# A nanobody against a bacterial monooxygenase, mutation by mutation

Picture a glutamate standing out from a helix rich in alanine. That was the landmark of our site on the target, an antibiotic biosynthesis monooxygenase from Roseobacteraceae.

The target sequence: MQDTTQNHVMETVLFKLKDGVTTDAFLKAAEASVTYVENCSGFISRRLSGAAGTQWVETIEWASLADAEAASAGLAAAEGIGDFLAAVDETSVAMHHTQVQLSLR

The starting binder, a nanobody: EVQLVESGGGLVQAGGFLRLSCELRGSPLSSYIMAWFRQAPGKEREFVAGMGTSGGYVEFVKGRFTISRDNAKSTVYLQMSSLKPEDTAIYFCARIEPKGRGNWYFQYIYWGRGTQVTVSS

Modelled complex:
Amino acid sequence: MQDTTQNHVMETVLFKLKDGVTTDAFLKAAEASVTYVENCSGFISRRLSGAAGTQWVETIEWASLADAEAASAGLAAAEGIGDFLAAVDETSVAMHHTQVQLSLR
Amino acid sequence: EVQLVESGGGLVQAGGFLRLSCELRGSPLSSYIMAWFRQAPGKEREFVAGMGTSGGYVEFVKGRFTISRDNAKSTVYLQMSSLKPEDTAIYFCARIEPKGRGNWYFQYIYWGRGTQVTVSS
């Protein structure tokens, strides 16, 4: 019956962009960052939503908390994410990891 | 005052193994991402392995190097096997912490002094 999501974790990152960063420029940087995250063990899905001048939200579903932590532990070596992180106002960032309790279509 | 104390390096024959240790003094190990990096002569420092606070880990030297931690001893380990001459490098322990609470996008990295590993053919 149930579901393959029993150990799945949602990584939710709330942030704002630095002044002057346009949505188009940020999305181009986000595309360049795809290689690291999507090749991490346990990666399931990523959604990025927001607009320039507003709150941005990135959600990543991981197969486990351990997978999410491994991705964070490897971030110091990640290539291709520099432009993505440079666009983010680092003082605005909040990150949460929560267990998936219910998954519906 | 935070100190990272590496040990366990040395000279080893190709195909051999070593276990590196890194003791974190002055703070609880359980609060930090811990990692190993290495730097060969004339090359940039490169990531080897990292481990998060709940035991999630990543290892870039597939199948040969394993990271682990013992929070009670405040020590992180790198078990190195099937060593090759190209593994010759200074190995650095690193403590990684977020710049803001919960903010792993932006990190401070605190480096140990390093320990030399030399693999002869």
């Amino acid at each position: 019956m149930q579901d393959t999501t029993q150990n799945h974790v949602m990584e939710t990152v709330l942030f704002k962009l630095k002044d002057g960063v346009t949505t188009d420029a940020f999305l181009k940087a986000a595309e360049a960052s795809v290689t690291y995250v999507e090749n991490c063990s346990g990666f399931i899905s990523r959604r990025l939503s927001g607009a320039a001048g507003t709150q941005w939200v990135e959600t990543i579903e991981w197969a486990s908390l351990a997978d999410a932590e491994a991705a964070s532990a490897g971030l110091a070596a990640a290539e291709g994410i520099g432009d993505f992180l440079a666009a983010v106002d680092e003082t605005s960032v909040a990150m949460h990891h929560t267990q998936v309790q219910l998954s519906l279509r | 005052e935070v100190q990272l104390v590496e040990s366990g390096g040395g000279l080893v024959q190709a195909g051999g193994f070593l276990r590196l240790s890194c003791e974190l003094r002055g703070s609880p190990l359980s609060s930090y991402i811990m990692a190993w990096f290495r730097q060969a002569p004339g090359k940039e420092r490169e990531f080897v392995a990292g481990m998060g606070t709940s035991g999630g880990y990543v290892e870039f030297v597939k199948g040969r190097f394993t990271i682990s931690r013992d929070n009670a001893k405040s020590t992180v380990y790198l078990q190195m096997s099937s060593l090759k001459p190209e593994d010759t490098a200074i190995y650095f322990c690193a403590r990684i912490e977020p710049k803001g609470r919960g903010n792993w996008y932006f990190q401070y990295i605190y480096w140990g002094r390093g320990t030399q590993v030399t693999v002869s053919s």

Every structure here was predicted, and every change in binding was computed from those structures rather than measured. Numbering is sequential along each chain, with no antibody scheme, and all mutations belong to the binder.

## 1. Ser31→Leu + Tyr105→Trp

Ser31, in CDR1, had no steady partner. Tyr105, in CDR3, lay against the target's Val13, Phe15, Phe84, Leu85 and Met95 and hydrogen-bonded to its Glu58. With both mutations introduced, the predicted verdict was improvement, and this candidate became the current lead.

Trp105 kept those neighbours, added Val88 and touched Glu58 without the hydrogen bond, while Leu31 found no partner. The greasy pocket may have preferred a less polar side chain, but neither mutation was tested alone.

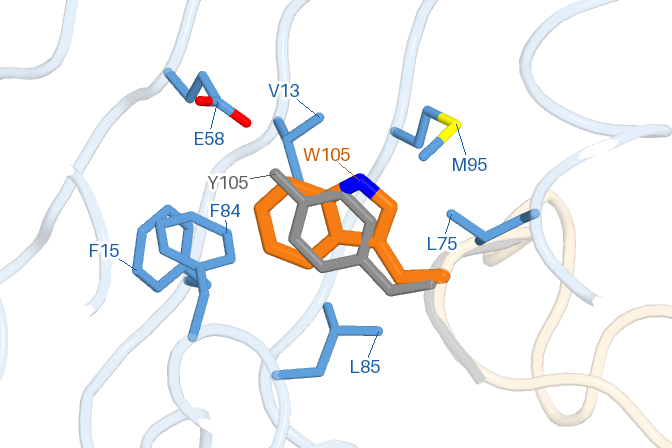
Tyr105→Trp, with the old side chain gray, the new one orange, and target residues including Phe15, Glu58 and Phe84 blue. These views use one predicted model apiece and draw its polar contacts as dashes; a bond that most other predictions lack is treated as absent in the text.

## 2. Gly100→Ser

Gly100, in CDR3, made no lasting contact with the target. Modelled in the complex, the serine variant was seemingly a stronger binder, and it was carried forward.

Serine made no lasting contact either. Nearby contacts shuffled, with binder Phe37 reaching target Ala77 and binder Phe47 moving from there to Tyr36. Perhaps serine restrained the loop, but the contacts don't settle it.

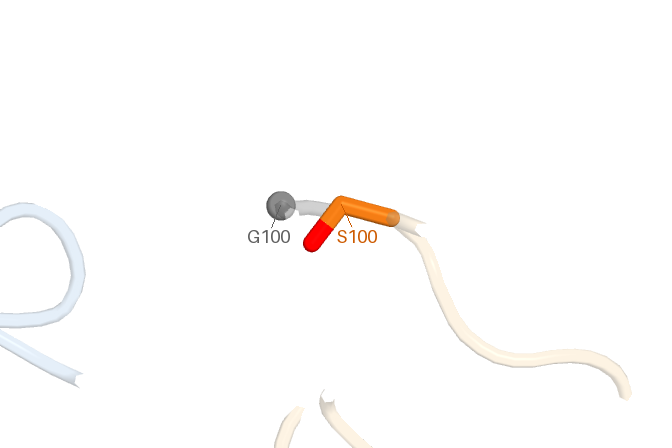
Gly100→Ser, with no target residue near enough to draw.

## 3. Gln107→Thr

Gln107, in CDR3, hydrogen-bonded to the backbone of target Ser72 and leaned on Leu75. Scoring the threonine suggested poorer binding, so the current lead stood.

Both contacts had gone. Threonine was probably too short to span the gap.

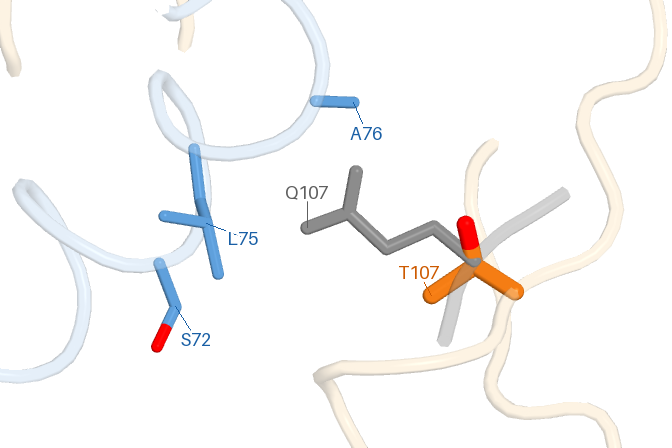
Gln107→Thr beside target Ser72, Leu75 and Ala76.

## 4. Phe106→Tyr

Phe106, also in CDR3, rested on the target's Leu85, Val88 and Glu90. The tyrosine variant was scored against the current lead, and its predicted binding was judged far worse.

The binder could not be placed reliably, so we had no contacts to read. An unwelcome hydroxyl on a largely nonpolar patch is only a guess.

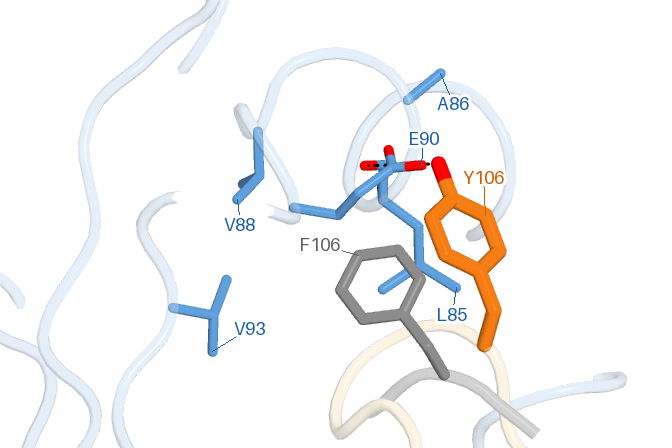
Phe106→Tyr near target Leu85, Val88, Glu90 and Val93.

## 5. Ser54→Arg

Ser54, in CDR2, only grazed target Ala66 and our landmark glutamate, Glu69. When arginine went in, predicted affinity rose, and this candidate became the current lead.

Arg54 lay along the target's Leu65, Ala66 and Glu69, making a backbone hydrogen bond and a salt bridge with the glutamate. Its long stem and positive tip apparently suited a helix offering both nonpolar surface and negative charge.

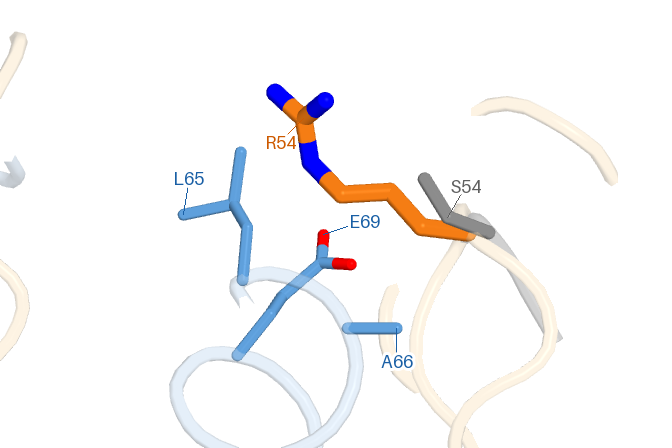
Ser54→Arg beside target Leu65, Ala66 and Glu69.

## 6. Ile96→Glu

Ile96, in CDR3, sat against target Ala73. With glutamate introduced, the computed verdict was severe impairment.

Glu96 held no steady contact, and the binder shifted on the target. An alanine methyl offers nothing to a charge, so the cost of stripping water from glutamate may have unsettled the fit.

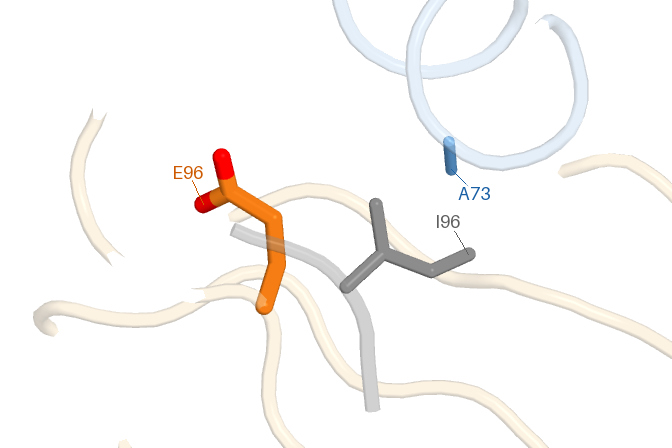
Ile96→Glu beside target Ala73.

## 7. Arg54→Glu + Trp105→Tyr

Arg54 held the salt bridge to target Glu69, and Trp105 occupied the greasy pocket. In the modelled complex, the double mutant looked a much weaker binder.

Glu54 merely brushed the helix, while Tyr105 regained its hydrogen bond to target Glu58 and lost Val88. Putting like charges together at Glu69 was a plausible culprit, although the returning tyrosine could have shared the blame.

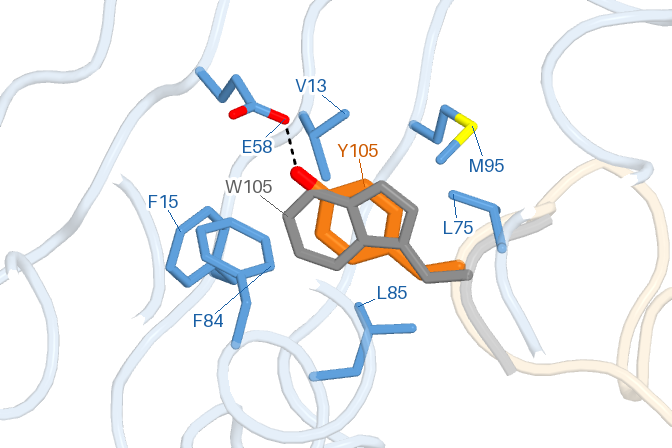
Trp105→Tyr among target residues including Val13, Phe15, Glu58 and Met95.

## 8. Gly50→Gln + Val58→Ala

In CDR2, Gly50 just reached target Ala73, and Val58 touched target Cys40 and Ala70. Scoring this pair suggested much poorer binding.

Gln50 pressed on the target's Glu69, Ala70 and Ala73, but Ala58 lost contact and binder Ile33 came off Glu69 and Ala73. Crowding at one position, a gap at the other, or both could explain it.

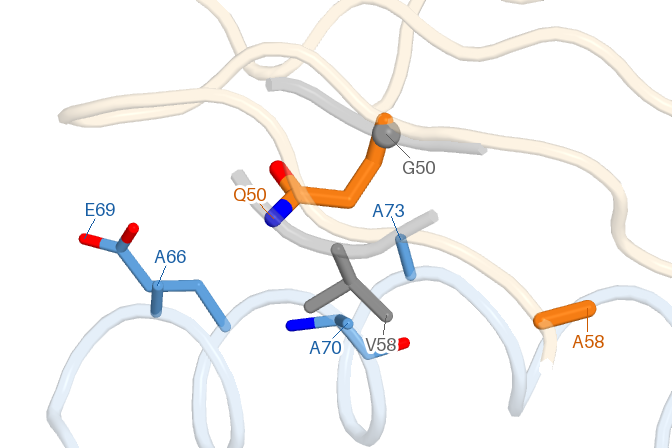
Gly50→Gln + Val58→Ala near target Ala66, Glu69, Ala70 and Ala73, with the old binder laid onto the new pose.

## 9. Gly52→Phe

Gly52, in CDR2, skimmed the target's Glu69 and Ala70. Set against the current lead, the phenylalanine variant was predicted to bind far worse.

No trustworthy arrangement of the complex emerged. Possibly the loop ran too close to the helix to admit a side chain.

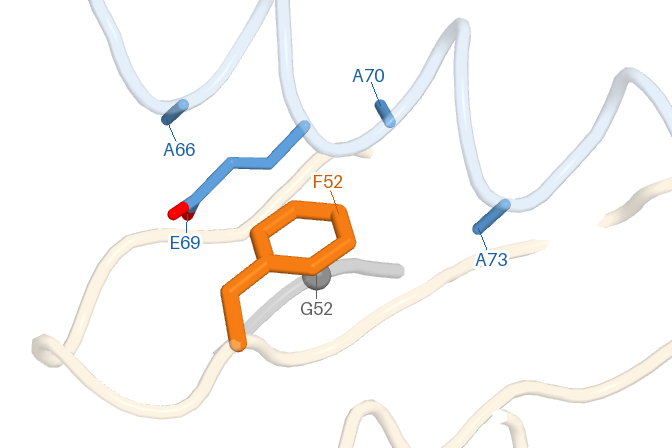
Gly52→Phe near target Ala66, Glu69, Ala70 and Ala73.

## 10. Phe106→Tyr

This mutation came up again, now alongside Arg54, with Phe106 still on target Leu85, Val88 and Glu90. When tyrosine went in, predicted affinity fell steeply.

This time we could read the model. Tyr106 had no steady partner, and binder Trp104 lost target Ala68 and Glu69. One extra hydroxyl seemed enough to unseat this stretch of CDR3.

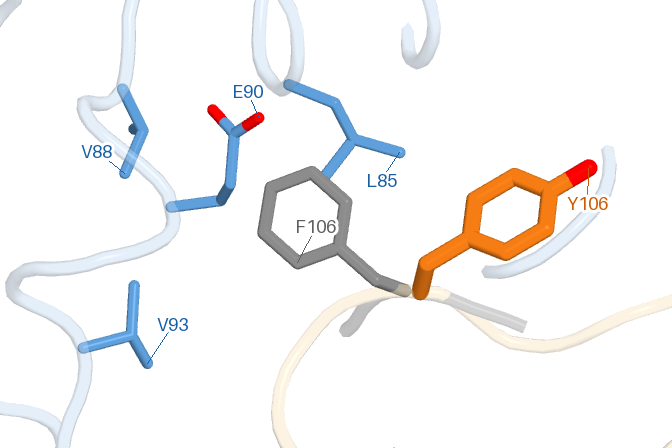
Phe106→Tyr beside target Leu85, Val88, Glu90 and Val93.

## 11. Trp105→Leu

Trp105 touched the target's Val13, Phe15, Phe84, Leu85, Val88 and Met95. With leucine introduced, the predicted verdict was essentially no change, and the current lead kept its tryptophan.

Leu105 reached only Phe84 and Leu85, while binder Phe106 gained target Val93 and binder Gln107 regained target Leu75. Nonpolar character may have mattered more than size here, or the neighbours may have compensated.

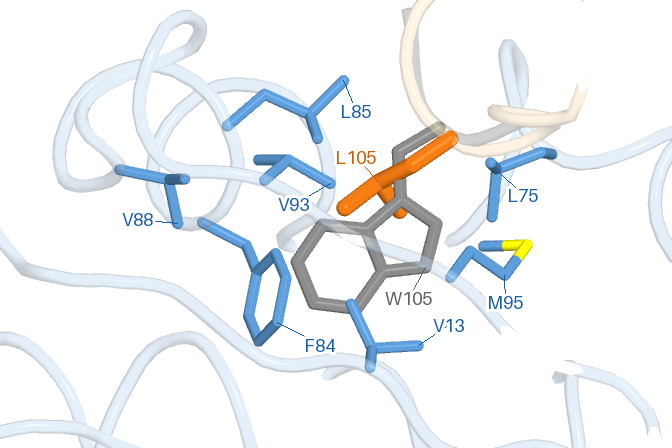
Trp105→Leu among target residues including Val13, Phe84, Leu85 and Met95.

## 12. Gly52→Asn

Back in CDR2, Gly52 made only glancing contact with target Glu69 and Ala70. Modelled with the target, the asparagine variant appeared a far weaker binder.

Notice that Asn52 gained a hydrogen bond to Glu69, yet the binder's Ile33, Phe37 and Phe47 all gave up some packing. Together with the phenylalanine result, this suggested that glycine's small size or backbone freedom outweighed a new bond.

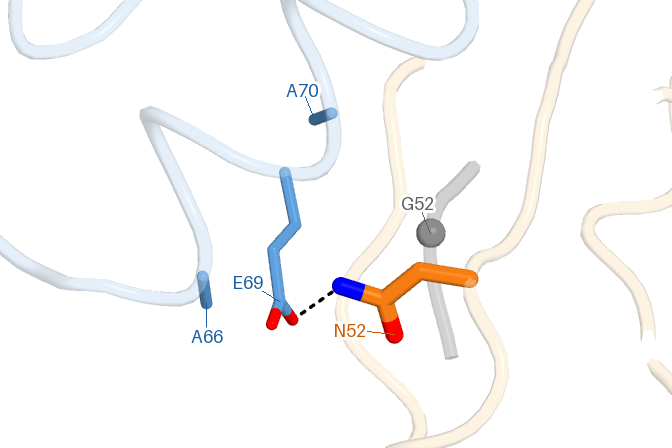
Gly52→Asn beside target Ala66, Glu69 and Ala70.

## 13. Gly50→Val + Arg54→Asn

Gly50 scarcely met target Ala73, while Arg54 paired with target Glu69. Scoring the two mutations suggested greatly reduced binding.

Val50 touched target Ala70, binder Ile33 again lost Ala73, and Asn54 only grazed the helix. Added bulk and the missing salt bridge were both suspects, and this candidate could not separate them.

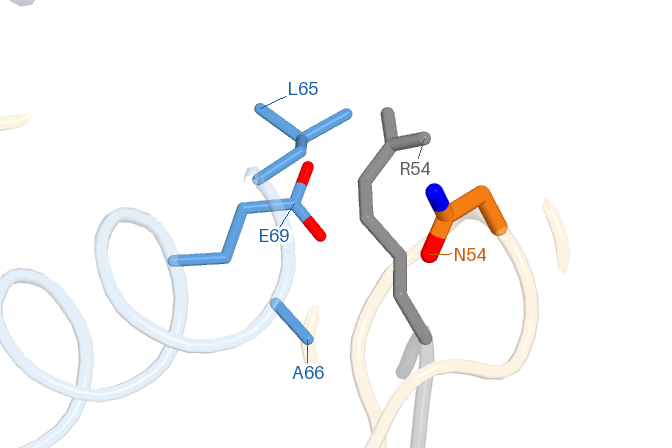
Arg54→Asn beside target Leu65, Ala66 and Glu69.

## 14. Arg54→Tyr

Here Arg54, lying along target Leu65, Ala66 and Glu69, changed alone. The variant was compared with the current lead, and its computed binding was judged far worse.

Tyr54 kept those neighbours and the backbone hydrogen bond, but not the salt bridge. That pointed to charge as arginine's likely contribution, though some packing also slipped elsewhere. A new salt bridge from binder Lys99 to target Glu90 did not make up the loss.

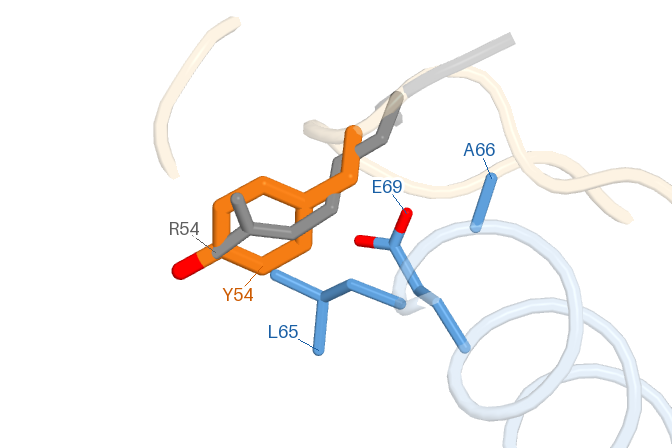
Arg54→Tyr beside target Leu65, Ala66 and Glu69.

## 15. Gly50→Phe + Gly56→Leu

Both CDR2 glycines lightly touched the target helix, Gly50 at Ala73 and Gly56 at Ala66 and Ala70. When the larger residues went in, predicted affinity dropped sharply.

The complex was too uncertain to interpret. Crowding was plausible, but could not be pinned on either mutation.

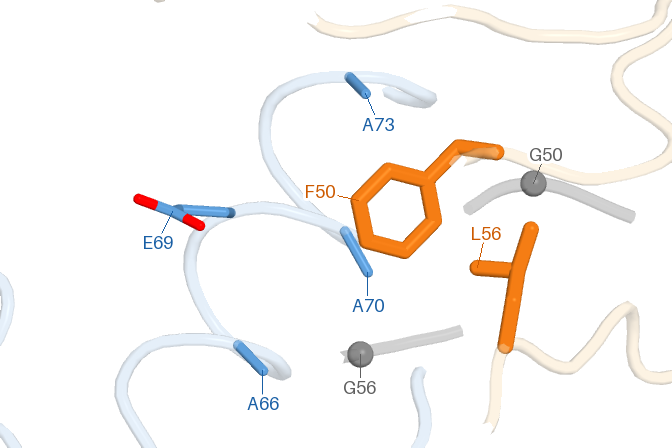
Gly50→Phe + Gly56→Leu near target Ala66, Glu69, Ala70 and Ala73.

## 16. Phe106→Lys

The ring of Phe106 lay on target Leu85, Val88 and Glu90. With lysine introduced, the computed verdict was heavy impairment.

Lys106 hardly reached Glu90 and formed no salt bridge, while the Leu85 and Val88 contacts vanished. Despite its glutamate, this patch apparently favored a nonpolar partner.

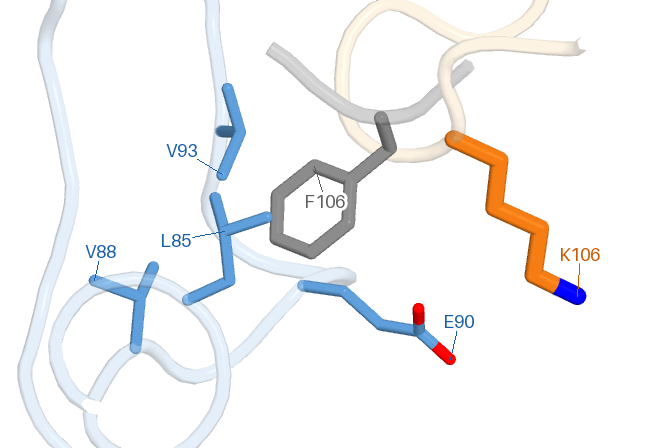
Phe106→Lys beside target Leu85, Val88, Glu90 and Val93.

## What the target asked of a binder

The best design overall was candidate 5, carrying Ser31→Leu + Ser54→Arg + Gly100→Ser + Tyr105→Trp. It was predicted to bind far better than the start, through a confidently modelled interface.

Its sequence: EVQLVESGGGLVQAGGFLRLSCELRGSPLSLYIMAWFRQAPGKEREFVAGMGTRGGYVEFVKGRFTISRDNAKSTVYLQMSSLKPEDTAIYFCARIEPKSRGNWWFQYIYWGRGTQVTVSS

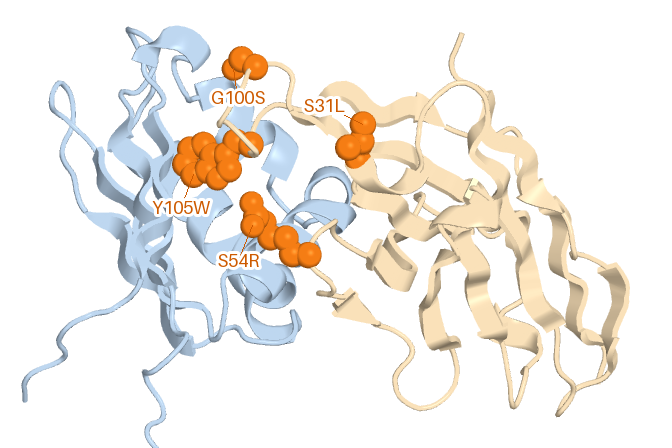
The whole final complex, with the target pale blue, the binder pale orange, and side chains that differ from the start as orange spheres.

So what did the predictions favor? In the binder's CDR3, they favored nonpolar side chains: Ile96 against target Ala73, tryptophan or leucine at 105 in the pocket, and Phe106 on target Leu85 and Val88. They also preferred Gln107, long enough to reach the target's Ser72 backbone, and, for unclear reasons, Ser100.

In CDR2, they favored positively charged Arg54 facing target Glu69, with glycine at 52. Keeping the binder's Gly50, Gly56 and Val58 looked prudent, though these changed only in pairs. Its Ile33, Thr53, Trp104 and framework phenylalanines also carried the interface but were never varied.

They argued against glutamate at binder position 96, tyrosine or lysine at 106, losing the positive charge at 54, and adding bulk where CDR2 ran close to the alanine-rich helix, even when that bulk made new contacts.